A nanobody against bacterial ribosomal protein uS9

The starting design was a nanobody of 112 residues, modelled against a sheet of strands and the neighbouring N-terminal stretch of uS9, a protein of the small ribosomal subunit. No binding was measured: every structure and outcome here is a prediction.

Target sequence: MPKFKKNNNKKIEKLPTSDCFYSVGRRKTAIAQVRLYKGKGDIFVNNKNAKDYFPEAFYTKLIEPLSDLSFQGKYDIYALVLGGGLSSQADAIKLGISRSLLKENPELKATLKKSKFLTRDSRVVERKKPGRKKARKSPQWAKR

Starting nanobody sequence: EVQLVESGGGLVQAGGSLRLSCVASGIISEENAMAWYRQPPGNERDWVATIIARLADYADSVKGRFTVSRDNAKNTLYLQMNSLEPEDTATYYCWDYKNSIWGQGTLVTVSS

Folding the sequences together gives this model.
């Protein structure tokens, strides 16, 4: 909602005053601003609780860097995202979370890379004969 | 440290147009979110528009009348305001999401 209507659950401009680790994540046309704070596990997206913003499957995906590293309950996350659909937005936030974790603790780099949490989805396209974009060169006849 | 300075406010008649500028003292990456807010007299600050790169979102009350844009070469954020109404009277602020920094504001008065 523009004005962050009352049903938004969060006030506009209300970000914690403590230090944070800020990063940007991207997926397709989605661009996410991610602020990571030490905290108790609250996650907000576009001024809504992340569980209210995303279907459960997408929420589970975006928190994988936290859950896989056993960081549940240790960080609060504030994300502002535009562009793309919900799946792309979740992926953009996931990348932003991973980048912020790396800024907070550089020793995580090897672990995050091994789990592919720092990858912008660059190569998976091909093993996926199913998907490839160019491999799909489908004609745009559907819209004429 | 990044500082934001708004300008371009003034008195304009209803139906008129005005363009606000927000100049940042440091380079702001186009990937970083910037926003416009406004504070009507005696009221709380309301969100107006947000821009990330070329993606923009608007409050319902200004959609179709206001356009946010940025000129990265000039490190400047713009708000083009058309079809202004007396209800648009407010002090307009720009905001940098990354640094959580506000400008000083520029007053827009729309007379009937």
């Amino acid at each position: 909602m523009p004005k962050f209507k009352k049903n938004n659950n969060k006030k506009i401009e209300k970000l914690p005053t403590s230090d944070c680790f800020y990063s940007v994540g991207r997926r397709k046309t989605a661009i996410a601003q991610v602020r990571l704070y030490k905290g108790k596990g609250d996650i907000f997206v576009n001024n809504k609780n992340a569980k209210d913003y995303f279907p459960e499957a997408f929420y589970t995906k975006l928190i994988e860097p936290l859950s896989d590293l056993s960081f549940q309950g240790k960080y609060d996350i504030y994300a502002l995202v535009l562009g793309g659909g919900l799946s792309s937005q979740a992926d953009a936030i996931k990348l932003g979370i991973s980048r912020s974790l790396l800024k907070e603790n550089p020793e995580l780099k090897a672990t995050l890379k091994k789990s592919k949490f720092l990858t912008r989805d660059s190569r998976v396209v091909e093993r996926k004969k199913p998907g490839r974009k160019k491999a799909r060169k489908s004609p745009q006849w559907a819209k004429r | 440290e990044v500082q934001l300075v708004e300008s371009g406010g003034g008195l304009v008649q209803a139906g008129g147009s005005l363009r606000l500028s927000c100049v940042a003292s440091g380079i702001i990456s186009e990937e970083n979110a910037m926003a416009w807010y406004r504070q009507p007299p005696g009221n709380e600050r309301d969100w107006v528009a947000t821009i990330i790169a070329r993606l923009a979102d608007y409050a319902d009350s200004v959609k179709g009348r206001f356009t946010v844009s940025r000129d990265n070469a000039k490190n400047t954020l713009y708000l083009q305001m058309n079809s202004l109404e007396p209800e648009d009277t407010a002090t307009y602020y720009c905001w940098d999401y990354k640094n959580s920094i506000w400008g000083q504001g520029t007053l827009v008065t729309v007379s009937s």

Residues are numbered sequentially along each chain, not by an antibody scheme. In the binder's CDR1, Glu31 formed a salt bridge with target Arg26, and both Glu31 and Ala33 made backbone hydrogen bonds to target Gln33. In CDR2, Ile52, Leu55 and Asp57 gathered around target Leu82. In CDR3, Trp95 rested on target Leu15, while Tyr97 lay among target Leu15, Tyr22, Gln33, Arg35 and Leu80. Framework residues Tyr37 and Trp47 met the target's N-terminal stretch.

The first variant carried A56L and S100N, and compared with the start it showed a predicted gain in affinity. Binder Ser100 had only grazed target Leu15 and Arg35, whereas the longer Asn100 settled against Leu15. Position 56 stayed marginal, but binder Thr50 and Leu55 gained contacts with target Leu82 and Gly83, respectively. Better coverage of the target's leucines may have helped. Both swaps were kept in the best design so far.

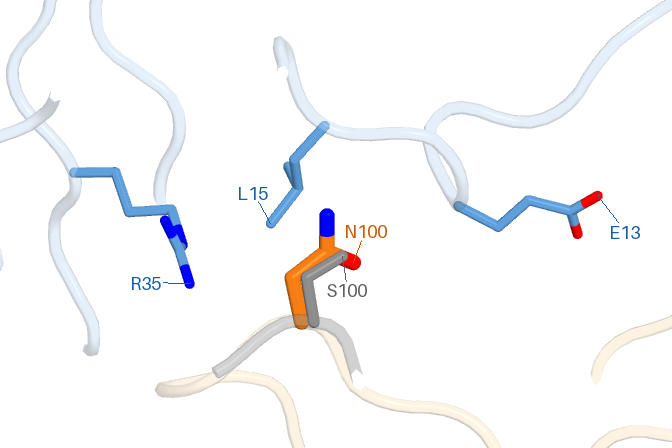
S100N beside target Glu13, Leu15 and Arg35, with the old side chain gray, the new one orange and target residues blue. The close-ups each come from a single predicted structure, whose polar contacts are dashed; only those that persist from model to model count as bonds in the text.

Carrying A33G and L56N, the binder was expected to attach less firmly than the best design so far. Gly33 kept the backbone hydrogen bond to target Gln33 but lacked the methyl group that had leaned on it, while Asn56 remained peripheral. CDR2 gained contacts with target Leu80 and Val81, but the binder's contacts with Val24 and Tyr22 loosened. The swaps were dropped.

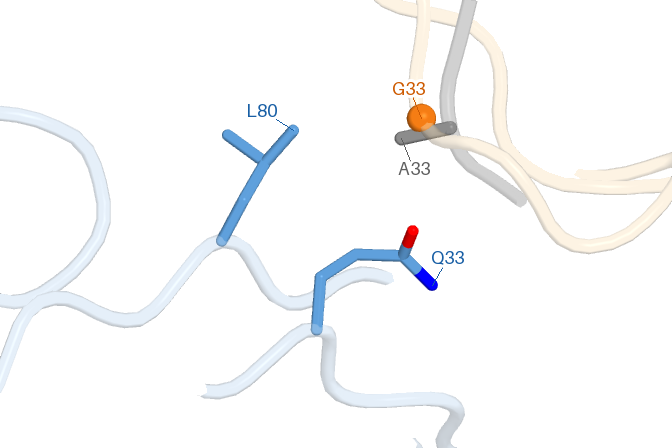
A33G with target Gln33 and Leu80.

With L55T, W95N and Y97V, predicted affinity came out far behind the best design so far. No reliable binding position emerged, so the new contacts could not be read. The swaps shrank three large side chains that had covered target Ile31, Leu82, Leu15 and the area around Tyr22, probably removing too much nonpolar surface. None was kept.

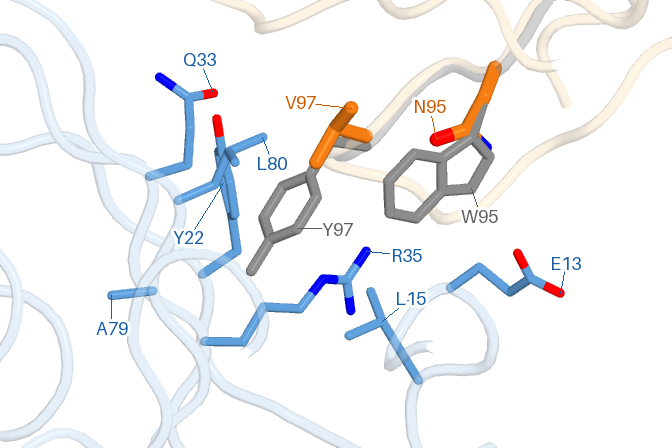
Y97V and W95N laid onto the earlier pose, with target Glu13, Leu15, Tyr22, Gln33, Arg35 and Leu80.

Once A33S, D57R and K98W were made, the modelled interaction was severely undermined. Here too the binder's placement was uncertain. Ala33 had sat against target Gln33, Asp57 against Leu82, and Lys98 against Tyr22. An added hydroxyl, a reversed charge or a bulky ring could each have disturbed the fit, and all were discarded.

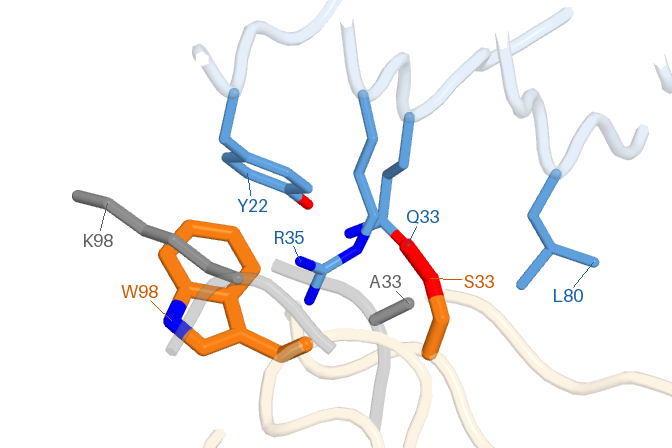
K98W and A33S with target Tyr22, Gln33, Arg35 and Leu80.

Against the best design so far, the binder with N32E and Y97F showed a computed gain in affinity. Phe97 gave up tyrosine's hydrogen bond to the backbone of target Tyr78, but kept the other ring contacts and regained one with Leu15. The ring thus seemed to matter more than its hydroxyl. Glu32, like Asn32, only skimmed the target, while binder Tyr37 gained a hydrogen bond to target Glu13. Both swaps were carried forward.

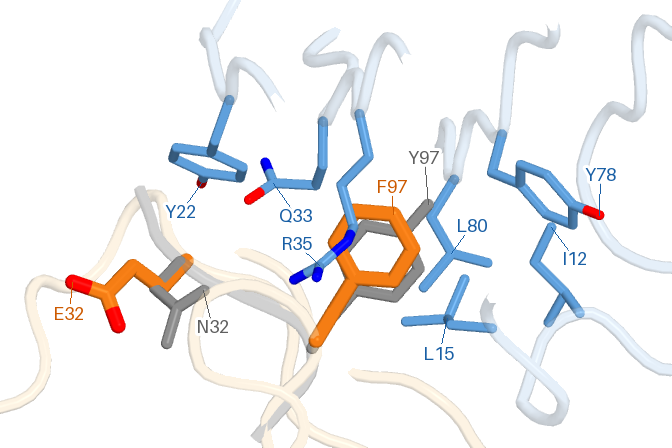
Y97F and N32E with target Ile12, Leu15, Tyr22, Gln33, Arg35, Tyr78 and Leu80.

With A33L and D57M, the binder was predicted to hold far less firmly. Leu33 reached target Leu80 as well as Gln33, and Met57 still met Leu82. However, the binder lost its hydrogen bond to target Glu13 and its contacts with Val81 and Gly83. Added bulk may have nudged it out of place, and the pair was dropped.

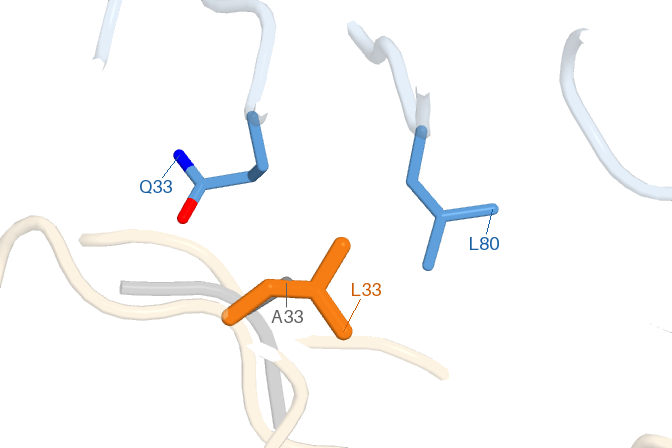
A33L with target Gln33 and Leu80.

The expected affinity of the variant with E32N and T50K fell far behind the best design so far. The restored Asn32 remained marginal, and Lys50 touched target Leu82 as threonine had. The Glu13 hydrogen bond disappeared, along with contacts to target Gly83 and Ile12. A long, charged side chain may have suited that leucine poorly. Neither swap stayed.

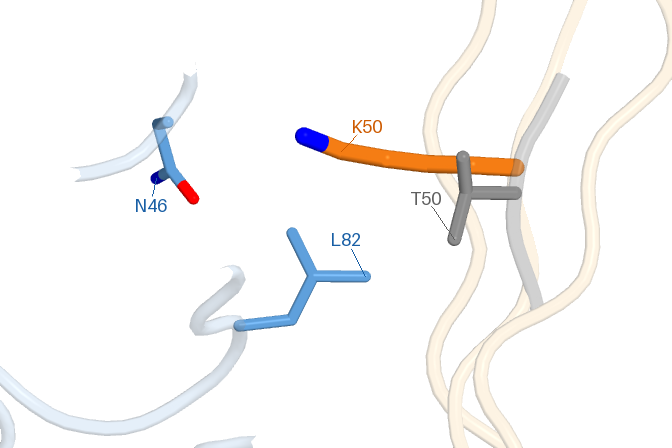
T50K with target Asn46 and Leu82.

After I52S and W95R, the predicted interaction was greatly weakened, and the binder sat in a different place. Ile52 had covered target Ile31, Val81 and Leu82, and Trp95 had covered Ile12, Glu13 and Leu15. Now Ser52 bonded to the backbone of target Asp68, and Arg95 brushed Asn105, Glu107 and Leu108. Polar replacements apparently could not hold the largely nonpolar original site, and both were discarded.

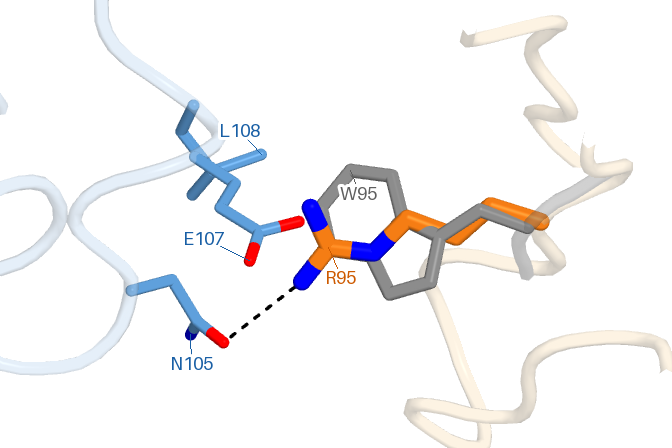
W95R with target Asn105, Glu107 and Leu108, the old binder laid onto the new pose.

Relative to the best design so far, the binder carrying L55I and D57Y showed a large predicted loss of affinity. Ile55 met the same target residues as leucine had, and Tyr57 stayed against Leu82. Farther away, binder Tyr37 and Trp95 both let go of target Glu13. The local contacts did not explain so large a loss. The swaps were dropped.

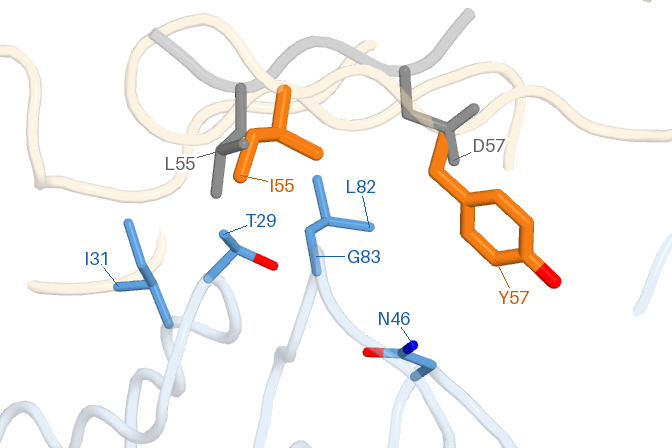
L55I and D57Y with target Thr29, Ile31, Asn46, Leu82 and Gly83.

Carrying T50E and F97V, the binder was expected to attach much more weakly. No trustworthy complex was obtained. Valine was probably too short to span target Leu15, Tyr22 and Leu80 as the ring had, and glutamate brought a charge to the position beside Leu82. Neither was retained.

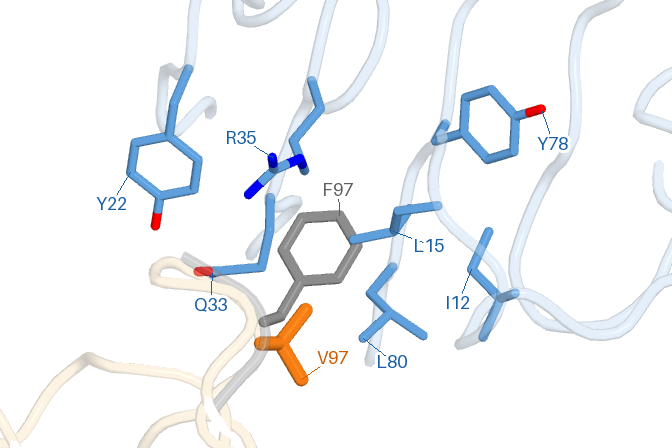
F97V laid onto the earlier pose, with target Ile12, Leu15, Tyr22, Gln33, Arg35, Tyr78 and Leu80.

With W95Q and N100G, computed affinity came out behind the best design so far. Trp95 and Asn100 had both pressed against target Leu15, which Gln95 and Gly100 hardly reached. Binder Tyr37 traded its hydrogen bond from target Glu13 to Asn47, and Phe97 exchanged Tyr22 for Tyr78. Uncovering Leu15 was a plausible cause, and the pair was set aside.

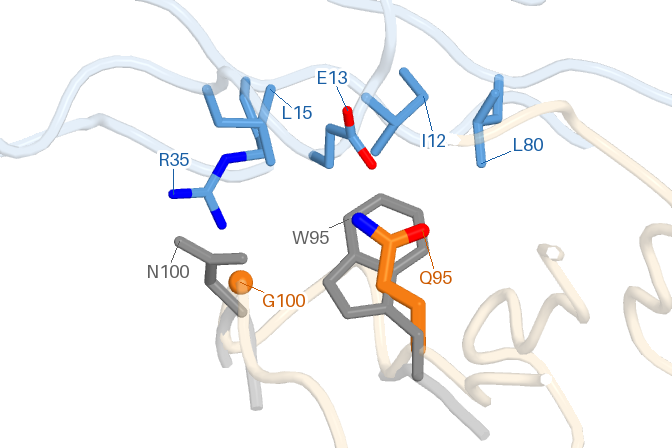
W95Q and N100G with target Ile12, Glu13, Leu15, Arg35 and Leu80.

Once E32S and F97L were made, the modelled interaction was badly undermined. Ser32 stayed peripheral, and Leu97 kept most of the ring's partners but missed target Leu15. The binder shifted, losing contacts with target Val24 and Gly83 and the Glu13 hydrogen bond. Nonpolar character alone seemed insufficient at position 97. Both swaps were dropped.

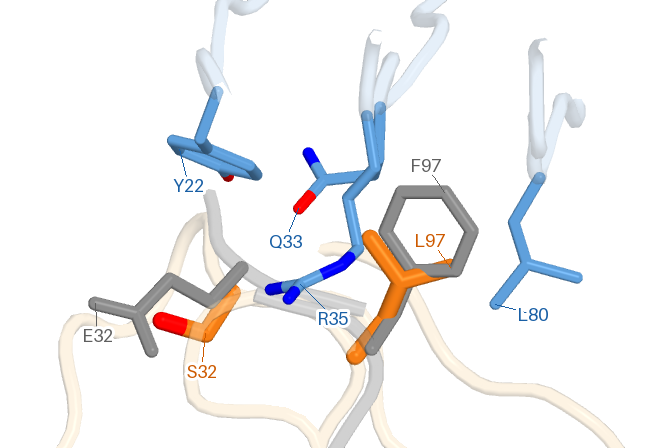
F97L and E32S with target Tyr22, Gln33, Arg35 and Leu80, the old binder laid onto the new pose.

Compared with the best design so far, the binder with T50S and F97I showed a steep predicted loss of affinity. Its position could not be established with confidence. Serine removed a methyl group beside target Leu82, and isoleucine replaced the flat ring with a branched chain, again suggesting a preference for an aromatic at position 97. Neither was kept.

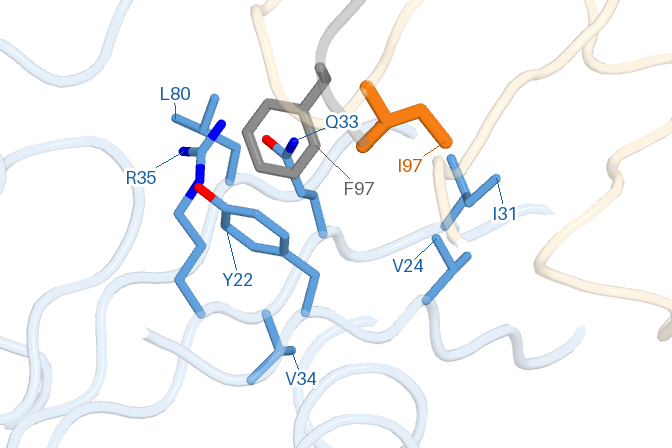
F97I with target Tyr22, Val24, Ile31, Gln33, Val34, Arg35 and Leu80.

Carrying E31L, L56T and N99R, the binder was predicted to attach more firmly. Leu31 kept the backbone hydrogen bond to target Gln33, but lost glutamate's salt bridge with Arg26 and its contact with Val24. Thr56 and Arg99, like their predecessors, only brushed target Leu82 and Arg35, respectively. The contacts did not explain the gain, though the salt bridge was evidently dispensable in this combination. All three swaps entered the best design so far.

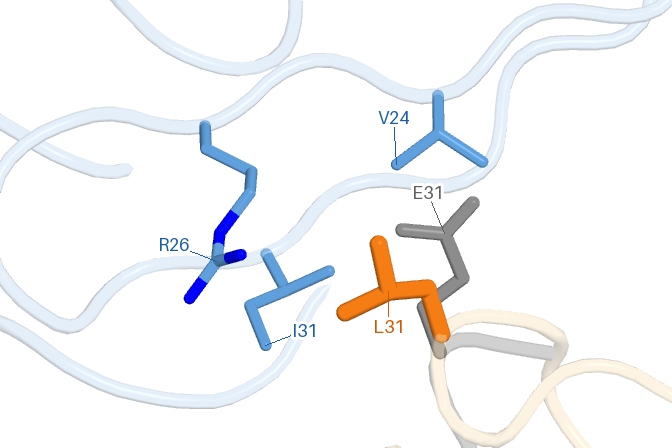
E31L with target Val24, Arg26 and Ile31.

The predicted affinity of the variant with L31W and E32V came out far behind. Trp31 added contacts with target Arg26 and Ile31 and kept the backbone bond, while Val32 stayed marginal. Nothing in these contacts accounted for the loss, a reminder that touching more of a target need not help. The pair was discarded.

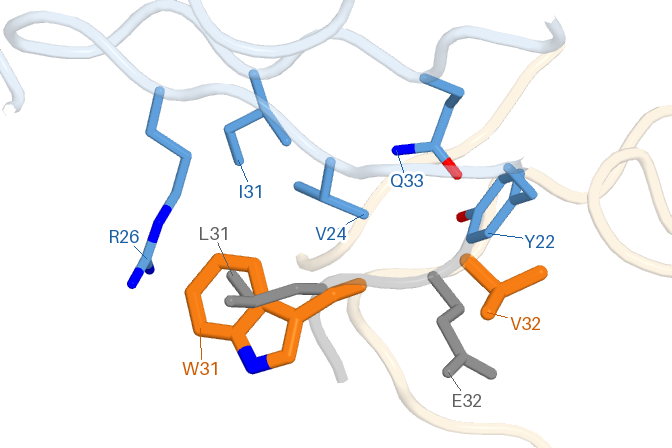
L31W and E32V with target Tyr22, Val24, Arg26, Ile31 and Gln33.

With S29A, L31D and L55N in place, the computed interaction was much weakened. Position 29 had no steady contact before or after, and Asp31 lost the bond to target Gln33. In a shifted pose, Asn55 merely grazed target Thr29, leaving the Ile31, Leu82 and Gly83 patch that probably suited leucine better. None was kept.

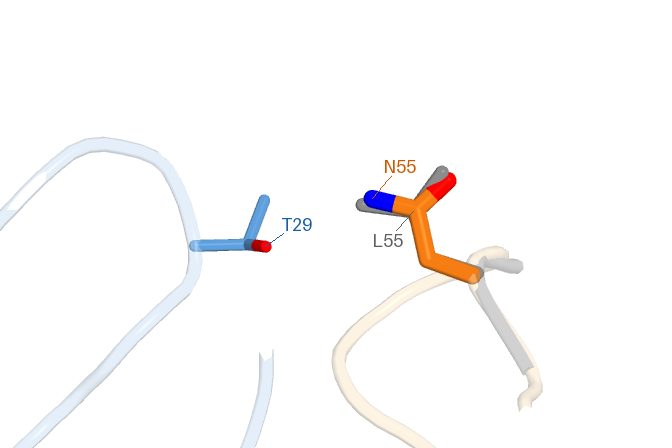
L55N with target Thr29, the old binder laid onto the new pose.

Against the best design so far, the binder carrying T50L, I52S and F97I showed a large predicted loss of affinity. No dependable placement was found. The swaps changed two residues that had met target Leu82 and removed the ring beside Tyr22, so both areas may have suffered. All were dropped.

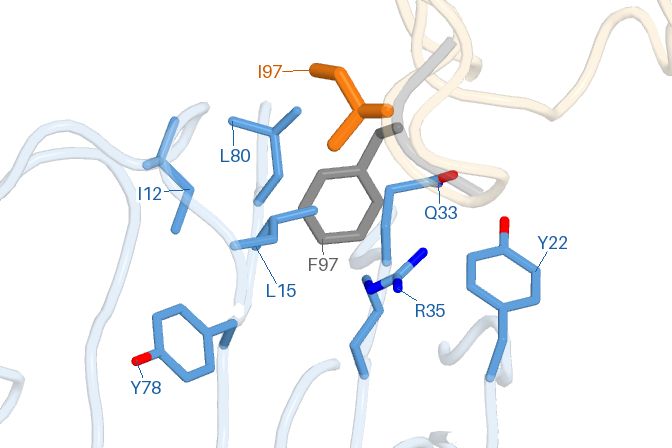
F97I laid onto the earlier pose, with target Ile12, Leu15, Tyr22, Gln33, Arg35, Tyr78 and Leu80.

The best design overall differed from the start by E31L, N32E, A56T, Y97F, N99R and S100N. It was predicted to bind far better, with a confidently modelled interface.

Final nanobody sequence: EVQLVESGGGLVQAGGSLRLSCVASGIISELEAMAWYRQPPGNERDWVATIIARLTDYADSVKGRFTVSRDNAKNTLYLQMNSLEPEDTATYYCWDFKRNIWGQGTLVTVSS

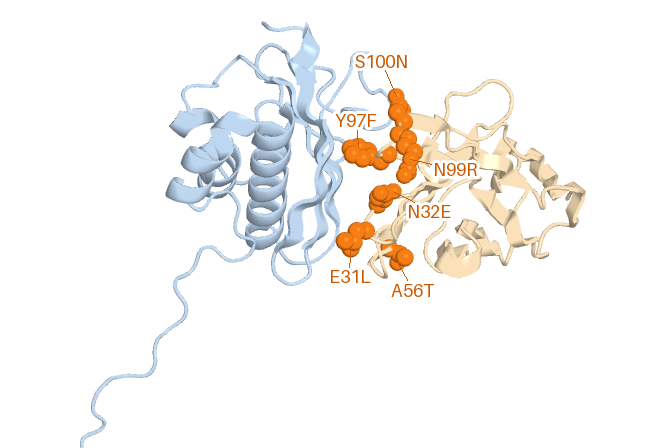
The final complex, with the target pale blue, the binder pale orange and side chains that differ from the start as orange spheres.

Because swaps always came in groups, preferences at single positions remain inferences. The predictions favored an aromatic ring at binder position 97, among target Leu15, Tyr22, Gln33, Arg35 and Leu80, with Trp95 and Asn100 also covering Leu15. They favored nonpolar Ile52 and Leu55 over target Ile31 and Leu82, with Thr50 and Asp57 left alongside, and a small Ala33 against Gln33. The best design also held backbone hydrogen bonds from positions 31 and 33 to target Gln33 and from 97 and 98 to Arg35, while framework Tyr37 bonded to Glu13 and Glu44 paired with Lys11. The predictions argued against aliphatic residues at 97, polar replacements at 52, 55 or 95, charges at 50, and extra bulk at 33 or 57.